An arginine on a short helix of the target, ringed by two acidic side chains and a phenylalanine from the starting antibody, marked this site. The target was a bacterial mRNA interferase toxin of the type II RelE/StbE family, and the binder was an antibody Fv.

Target: MAYQVRIAKSATREIRSLDPQVKERIKVKLRWLGDNAEKVIHHRLSGLVLNQKEVFRLRVGDWRVFYLLSHENKEIQVLTVIHRSEAYRSLP

Starting design: VH: QVQLQQSGAELSKPGASVKMSCKASGYTFTDDNMHWIKQRPGQGLEWIGYIEPYDGFTEYNQNFKDKATLTADKSSSTAYMELSSLTSEDSAVYYCARLNSVLDYWGQGTTLTVSS VL: DIQLTQSPSSLAVSAGDNVTMSCKSSQSLLGRLVKEDLLAWYQQKPGQSPKLLIYWASTRHSGVPDRFTGSGSGTDFTLTISRVQVEDLAIYYCHQGRGLPTFGGGTKLEIK

This is the structural model for those sequences.
């Protein structure tokens, strides 16, 4: 069962500014995430809760996509897209 | 339960190199970054760098770029740090620590003593 | 780089006292994704590795007694230990995760 993928304004701007090949890979991977959200094991970030929802991470090449997940609403909200060098220095 | 088990104390001579290890258990080794921290006797904590075990990506504190080399072996869930061209300034306890939102689990430390 | 300045460098108190210590940052620690200050406090007892006490300036890590309280925002942060116990003898470090990781210089707590 497919989940609705919503992209926050800031994440939309971040994705728009990427190299076209990277942008397409992220869009394909997000579609895959939405289509498979019920079955995939999501990587949860320990201790990180935003708006009472746990924050999760998806790897796409050198990029990291951070998102909220609601099984109740069948919804994924993409919060930000960050280059790996920025994402893993410390908490994003 | 998450554990980081570091290798034993090292006694080295100036100019040599040393490689120490940090074996992880209790979580998926490739999911989280591994950080390394230096503490000289009676001194504070100094960040060295990290490795992402998933594909070996590293980033270093500029002060350690020519001193430390970080590697990881996925098959043994072990991170490594090699220190080269040792001097007495390298005598310290070295910690590994896992980053998952925060540095939540630390190894017990490896003591390095560099003496002639 | 983001500098963290801790004060005092050391203090000695009697068991049962309340103590406070300060950590000041050279720039804001407010997170990009999470609207929390990315400041953590660590306790290092003699001969031991650091142990996480507080993250996001004020959130206690699991298992940490409630006599440890983190507070502050922006650039000014405080760790308070109520009714200090002998086992609290340690060096306390602040740590920031907003930029390249850095630690404060530490505050040594001694019990008379």
């Amino acid at each position: 069962m497919a989940y609705q993928v919503r992209i926050a304004k800031s994440a939309t701007r971040e994705i728009r500014s990427l190299d076209p090949q990277v942008k397409e890979r992220i869009k394909v991977k997000l579609r895959w995430l939405g289509d498979n959200a019920e079955k995939v094991i999501h990587h949860r970030l320990s201790g990180l809760v935003l708006n009472q929802k746990e924050v999760f991470r998806l790897r796409v090449g050198d990029w990291r996509v951070f998102y909220l997940l609601s099984h109740e609403n069948k919804e994924i909200q993409v919060l930000t897209v960050i280059h790996r060098s920025e994402a893993y220095r410390s908490l994003p | 339960q998450v554990q980081l088990q570091q290798s034993g104390a090292e006694l080295s001579k100036p100019g040599a190199s040393v490689k120490m290890s940090c074996k992880a258990s209790g979580y998926t080794f490739t999911d989280d970054n591994m950080h390394w921290i230096k503490q000289r006797p009676g001194q504070g904590l100094e960040w060295i760098g990290y490795i992402e075990p998933y594909d070996g990506f590293t980033e270093y504190n500029q002060n350690f770029k020519d001193k430390a080399t970080l590697t990881a072996d996925k098959s043994s869930s072990t991170a490594y740090m090699e220190l080269s061209s040792l001097t007495s300034e390298d005598s310290a306890v070295y910690y590994c620590a896992r980053l998952n939102s925060v540095l939540d689990y630390w190894g017990q430390g490896t003591t390095l003593t560099v003496s002639s | 780089d983001i500098q963290l300045t801790q004060s005092p460098s050391s203090l000695a108190v009697s068991a049962g006292d309340n103590v406070t210590m300060s950590c000041k940052s050279s720039q804001s620690l407010l997170g990009r994704l999470v609207k929390e200050d990315l400041l953590a406090w660590y306790q290092q007892k003699p001969g031991q590795s650091p142990k996480l006490l507080i993250y996001w300036a004020s959130t206690r890590h699991s298992g940490v007694p409630d006599r440890f309280t983190g507070s502050g925002s922006g650039t000014d942060f405080t760790l308070t230990i109520s009714r200090v116990q002998v086992e609290d003898l340690a060096i306390y470090y602040c740590h920031q995760g907003r930029g390249l990781p850095t630690f404060g210089g530490g505050t040594k707590l001694e019990i008379k």

All structures, and every call on whether binding rose, fell or held, were computed rather than measured. Numbering is sequential along each chain. Binder residues are labelled heavy-chain or light-chain, and unlabelled residues are the target's.

The first swap, heavy-chain D55H, replaced an aspartate salt-bridged to Arg84. Relative to the starting design, it was predicted to make a far poorer binder. The variant could not be placed reliably on the target, so its contacts were unknown. Losing a negative charge beside clustered arginines was the likely cause.

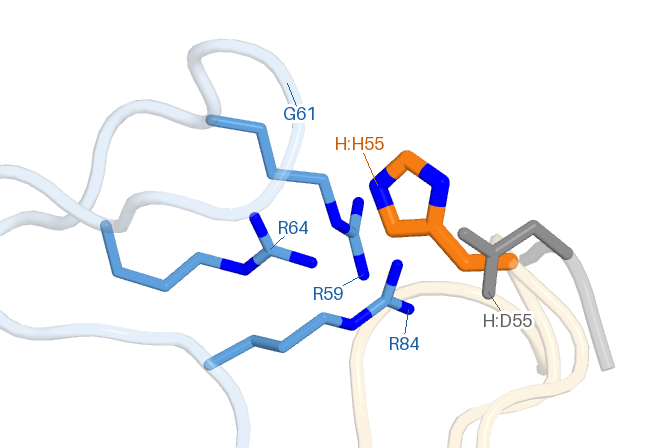
Heavy-chain D55H laid onto the earlier pose, with the old side chain gray, the new one orange, and target Arg59, Arg64 and Arg84 blue. Only one of the repeated predictions is pictured each time, with dashes for its possible hydrogen bonds; the discussion ignores those that don't recur across predictions.

Heavy-chain N33D and light-chain L100V changed an asparagine that grazed Tyr88 and a leucine resting on Arg89. Predicted affinity came out even with the start, which was retained. The aspartate found no steady partner, the valine only brushed Tyr88, and heavy-chain Tyr50 gained a hydrogen bond to the Arg84 backbone. Neither original side chain seemed essential.

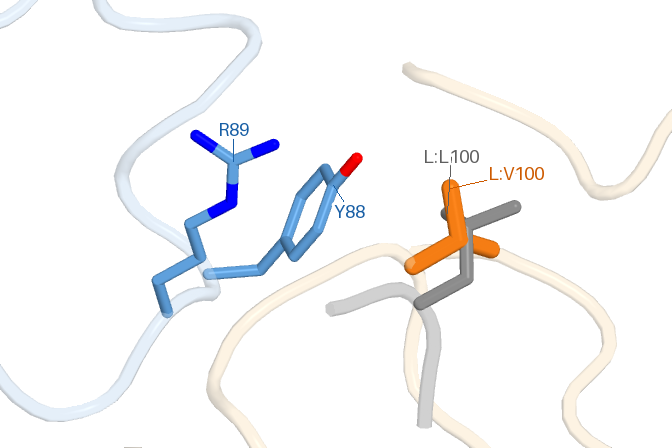
Light-chain L100V with target Tyr88 and Arg89.

Heavy-chain Y54H and F57W exchanged two CDR-H2 rings, the first lying against Arg59 and the second against Arg84 and Ser85. The pair was modelled as superior to the start and was carried forward. Both new rings kept those contacts, and the histidine added a hydrogen bond to Arg84. That bond or the broader tryptophan face may have helped.

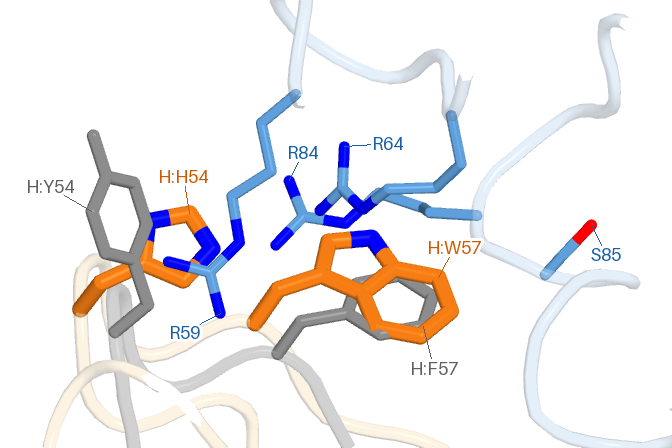
Heavy-chain Y54H and F57W with target Arg59, Arg64, Arg84 and Ser85.

Heavy-chain W57Y then replaced the tryptophan covering Arg84 and Ser85. Relative to the best design so far, it gave an equivalent predicted binder, and tryptophan stayed. Tyrosine lost Ser85 but still lay against Arg84, suggesting that either ring could cover the arginine adequately.

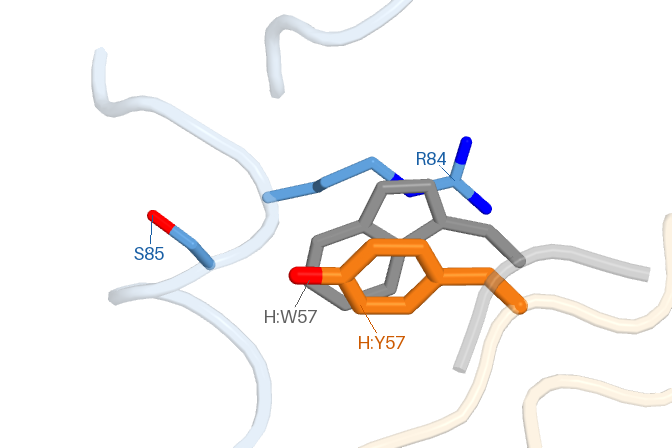
Heavy-chain W57Y with target Arg84 and Ser85.

Light-chain V34A and L100M altered a valine that touched Leu48 and shared a backbone hydrogen bond with Pro92, and the leucine on Arg89. Computed affinity came out level with the best design so far, and neither was kept. Alanine skimmed Leu50 and Pro92, and methionine scarcely reached Arg89. Light-chain contacts with Leu91 and the bond from heavy-chain His54 to Arg84 also disappeared, apparently at little cost.

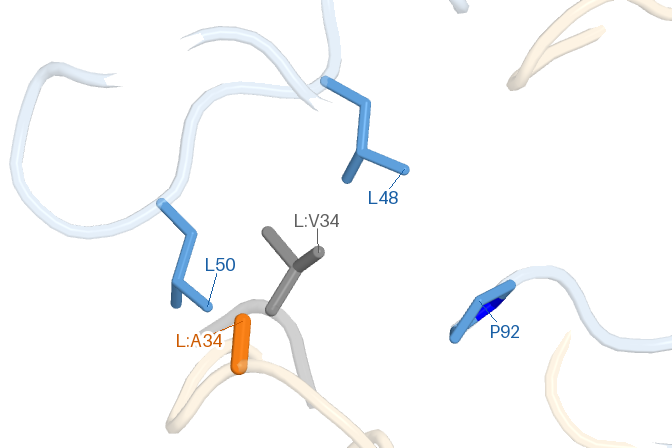
Light-chain V34A with target Leu48, Leu50 and Pro92.

Light-chain W56Y and L100A shrank a tryptophan touching Leu48 and Leu91, and the same leucine on Arg89. Expected binding was on par with the best design so far, which stood. Tyrosine kept only Leu48, and alanine met Tyr88. Heavy-chain Glu59 lost its salt bridge to Arg89, while Tyr88 traded heavy-chain Asn33 and Leu99 for heavy-chain His35 and Trp47. Gains and losses may have balanced.

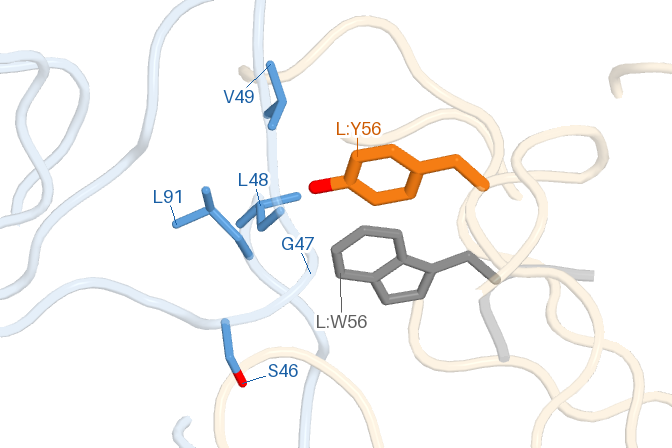
Light-chain W56Y with target Gly47, Leu48 and Leu91.

Heavy-chain H54F and W57Y came with light-chain V34S, changing the rings over Arg59, Arg84 and Ser85 and the valine beside Leu48 and Pro92. They made a poorer predicted binder than the best design so far and were dropped. The rings kept their packing, but phenylalanine could not hydrogen-bond to Arg84, and serine bonded to Pro92 while leaving Leu48. Similar losses had been tolerated earlier, so the contacts did not clearly explain the decline.

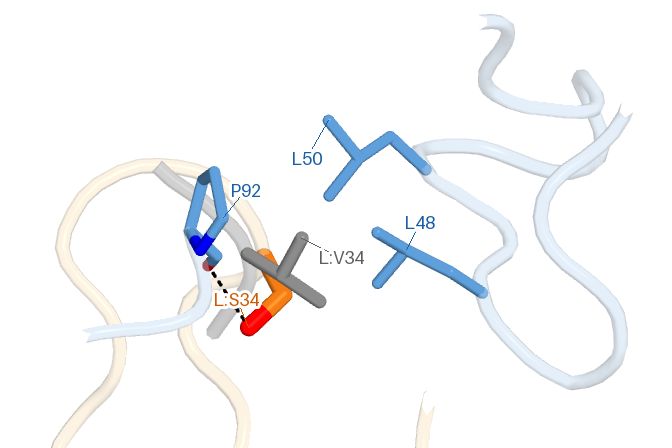
Light-chain V34S with target Leu48, Leu50 and Pro92.

Light-chain L33M and L100K replaced two leucines, one against Leu79, Thr80 and Pro92, the other against Arg89. Predicted affinity came out ahead of the best design so far, and both were adopted. Methionine kept the old contacts, reached Phe66 and made a backbone hydrogen bond with Pro92. The lysine and light-chain Pro101 settled against Tyr88, while heavy-chain Glu59 let go of Arg89. The longer, flexible methionine plausibly fitted the hydrophobic strand surface better, though neither swap was tested alone.

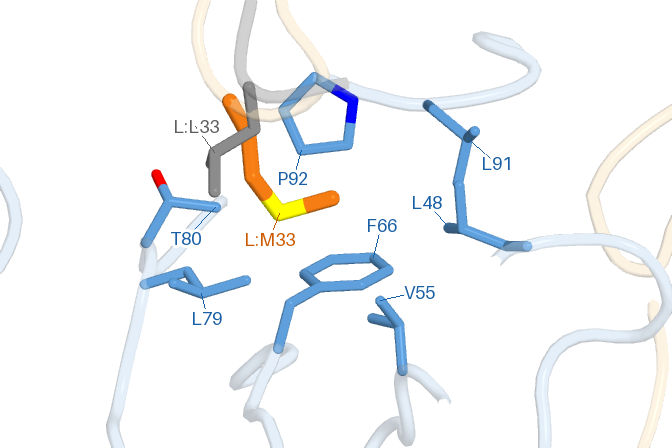
Light-chain L33M with target Phe66, Leu79, Thr80 and Pro92.

Light-chain G99E added an acid where glycine had only skirted Tyr88 and Arg89. Modelled binding was inferior to the best design so far, so glycine stayed. The glutamate did form a salt bridge with Arg89, which perhaps failed to repay the cost of stripping water from the charges.

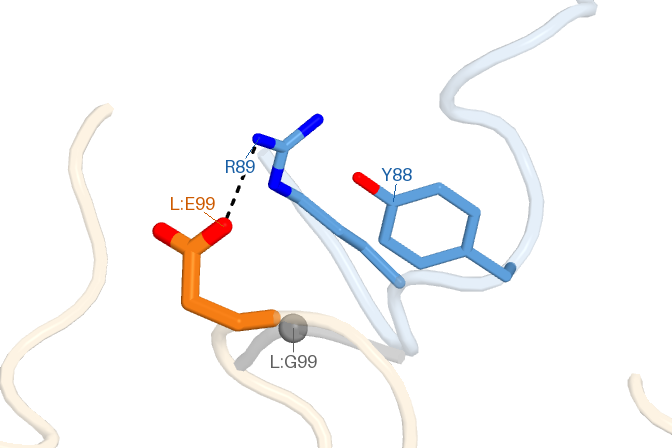
Light-chain G99E with target Tyr88 and Arg89.

Heavy-chain E52D shortened an acid paired with Arg64 and Arg84, while light-chain G99I replaced that glycine near Tyr88 and Arg89. Relative to the best design so far, the variant was a weaker predicted binder and was set aside. Aspartate kept both salt bridges and added Arg59, and isoleucine made only glancing contact. These contacts did not account for the loss, and either swap could have caused it.

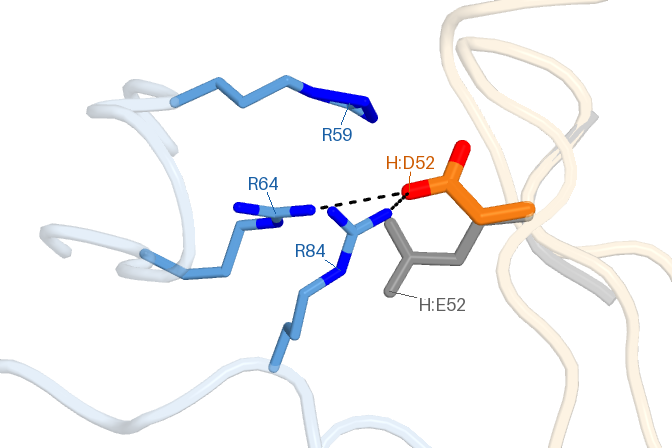
Heavy-chain E52D with target Arg59, Arg64 and Arg84.

Heavy-chain N100Q lengthened a CDR-H3 asparagine that touched Leu45 and hydrogen-bonded to the side chain and backbone of Ser46. Computed affinity came out even with the best design so far, and the swap was not kept. Glutamine merely brushed Leu45 and Ser90, implying that the Ser46 bonds brought little net benefit.

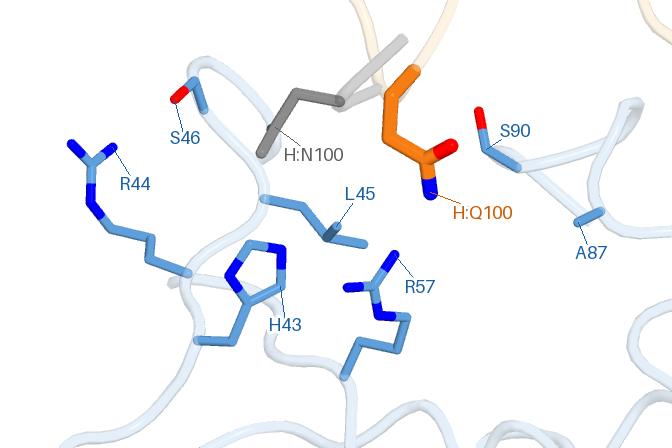
Heavy-chain N100Q with target Leu45, Ser46 and Ser90.

Heavy-chain N100G and L103D, with light-chain G99Y, changed that asparagine on Ser46, a leucine without steady target contact, and the glycine near Tyr88 and Arg89. The trio was predicted to be superior to the best design so far and was carried forward. The new glycine's backbone hydrogen-bonded to Arg89, while the aspartate grazed Arg89 and the tyrosine grazed Tyr88. Elsewhere, light-chain Arg32 met Ile82 and salt-bridged to Glu86, and heavy-chain His35 bonded to the Tyr88 backbone. The loops may have resettled, but no single swap could be credited.

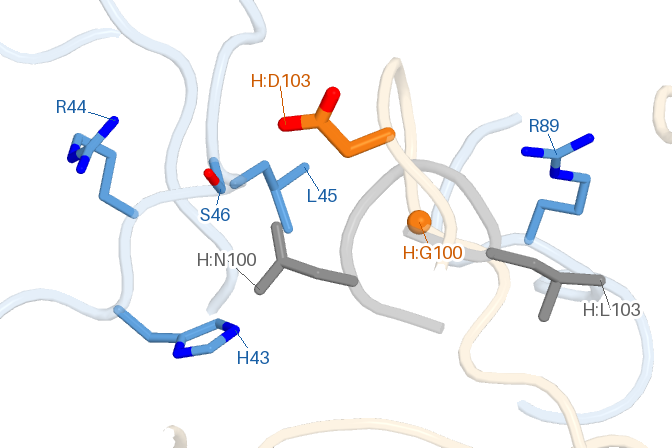
Heavy-chain N100G and L103D with target Leu45, Ser46 and Arg89.

Heavy-chain Y50R replaced a tyrosine that lay against Tyr88 and hydrogen-bonded to the Arg84 backbone. It made a better predicted binder than the best design so far and was adopted. Arginine kept both contacts and also bonded to the Ala87 backbone. Heavy-chain Glu59 engaged Tyr88 as heavy-chain His35 lost its bond there, and heavy-chain Ser101 paired backbones with Arg89. A guanidinium group can donate to several carbonyls, which probably suited this spot despite the target's nearby positive charges.

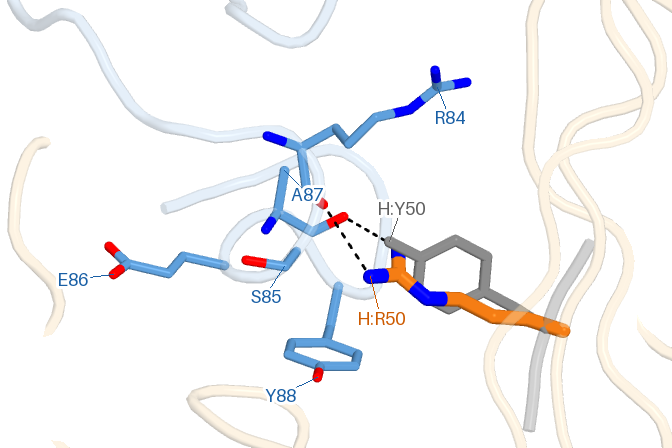
Heavy-chain Y50R with target Arg84, Ala87 and Tyr88.

Light-chain L38P, A40G and G97A changed a leucine skimming Leu91 and Pro92, an alanine with no steady contact, and a glycine just reaching Tyr88 and Arg89. Predicted affinity came out behind the best design so far, and all three were dropped. The new alanine pressed on Arg89, but proline and glycine made no lasting contact. Light-chain Met33 lost Leu50 and Val55, and heavy-chain Ser101 lost its Arg89 bond. Altered backbone flexibility may have distorted CDR-L1.

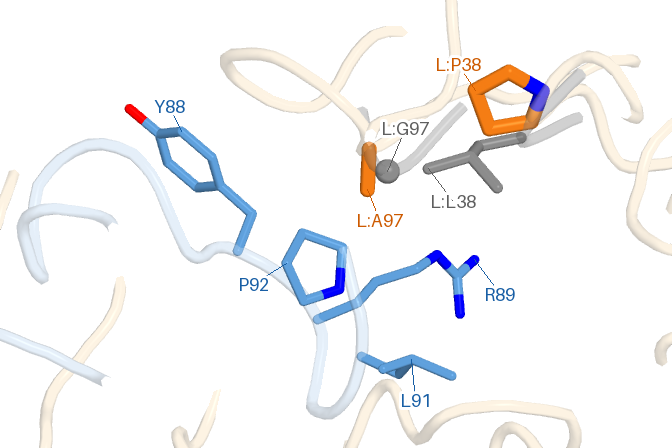
Light-chain G97A and L38P with target Tyr88, Arg89, Leu91 and Pro92.

Heavy-chain R50M and S101Q came with light-chain H95W. The arginine had bonded to the Arg84 and Ala87 backbones, and both serine and histidine to Arg89. Expected binding was inferior to the best design so far, which stood. Methionine still touched Tyr88 and tryptophan Arg89, but without the old hydrogen bonds, while glutamine bonded to the Arg89 backbone and reached Leu91. Trading polar bonds for plain packing was a plausible cause, though the swaps were not separated.

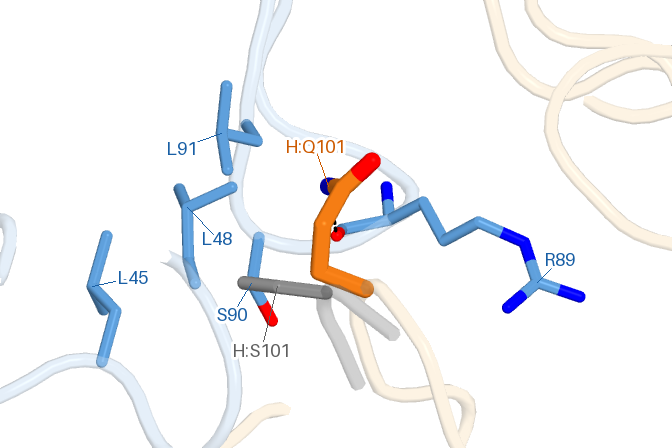
Heavy-chain S101Q with target Arg89, Ser90 and Leu91.

The best design overall carried heavy-chain Y50R, Y54H, F57W, N100G and L103D, and light-chain L33M, G99Y and L100K. It was predicted to bind far better than the start, with a confidently modelled interface.

Final design: VH: QVQLQQSGAELSKPGASVKMSCKASGYTFTDDNMHWIKQRPGQGLEWIGRIEPHDGWTEYNQNFKDKATLTADKSSSTAYMELSSLTSEDSAVYYCARLGSVDDYWGQGTTLTVSS VL: DIQLTQSPSSLAVSAGDNVTMSCKSSQSLLGRMVKEDLLAWYQQKPGQSPKLLIYWASTRHSGVPDRFTGSGSGTDFTLTISRVQVEDLAIYYCHQGRYKPTFGGGTKLEIK

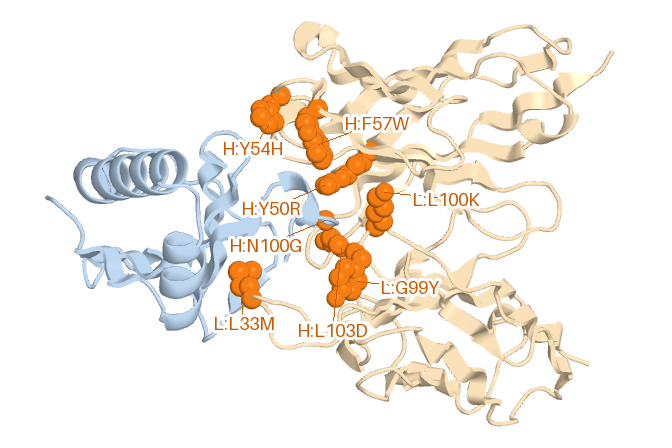
The final complex, with the target pale blue, the binder pale orange, and side chains that differ from the start as orange spheres.

Around Arg59, Arg64 and Arg84, the predictions favored acids and rings: heavy-chain Glu52 and Asp55 for salt bridges, heavy-chain His54, and tryptophan or tyrosine at heavy-chain position 57. Along the stretch from Arg84 to Arg89, they favored hydrogen bonding from heavy-chain Arg50, the backbone of heavy-chain Gly100 and Ser101, and light-chain Tyr42 and His95, with light-chain Lys100 and Pro101 against Tyr88. The hydrophobic patch around Phe66 and Leu79 appeared to suit a flexible nonpolar side chain such as light-chain Met33, with light-chain Arg32 pairing with Glu14 and Glu86.

The predictions argued against removing the acid at heavy-chain position 55 or adding glutamate at light-chain position 99. Less certainly, they disfavored new proline and glycine residues in CDR-L1, and hydrophobic replacements for the side chains that hydrogen-bonded to Arg84, Ala87 and Arg89.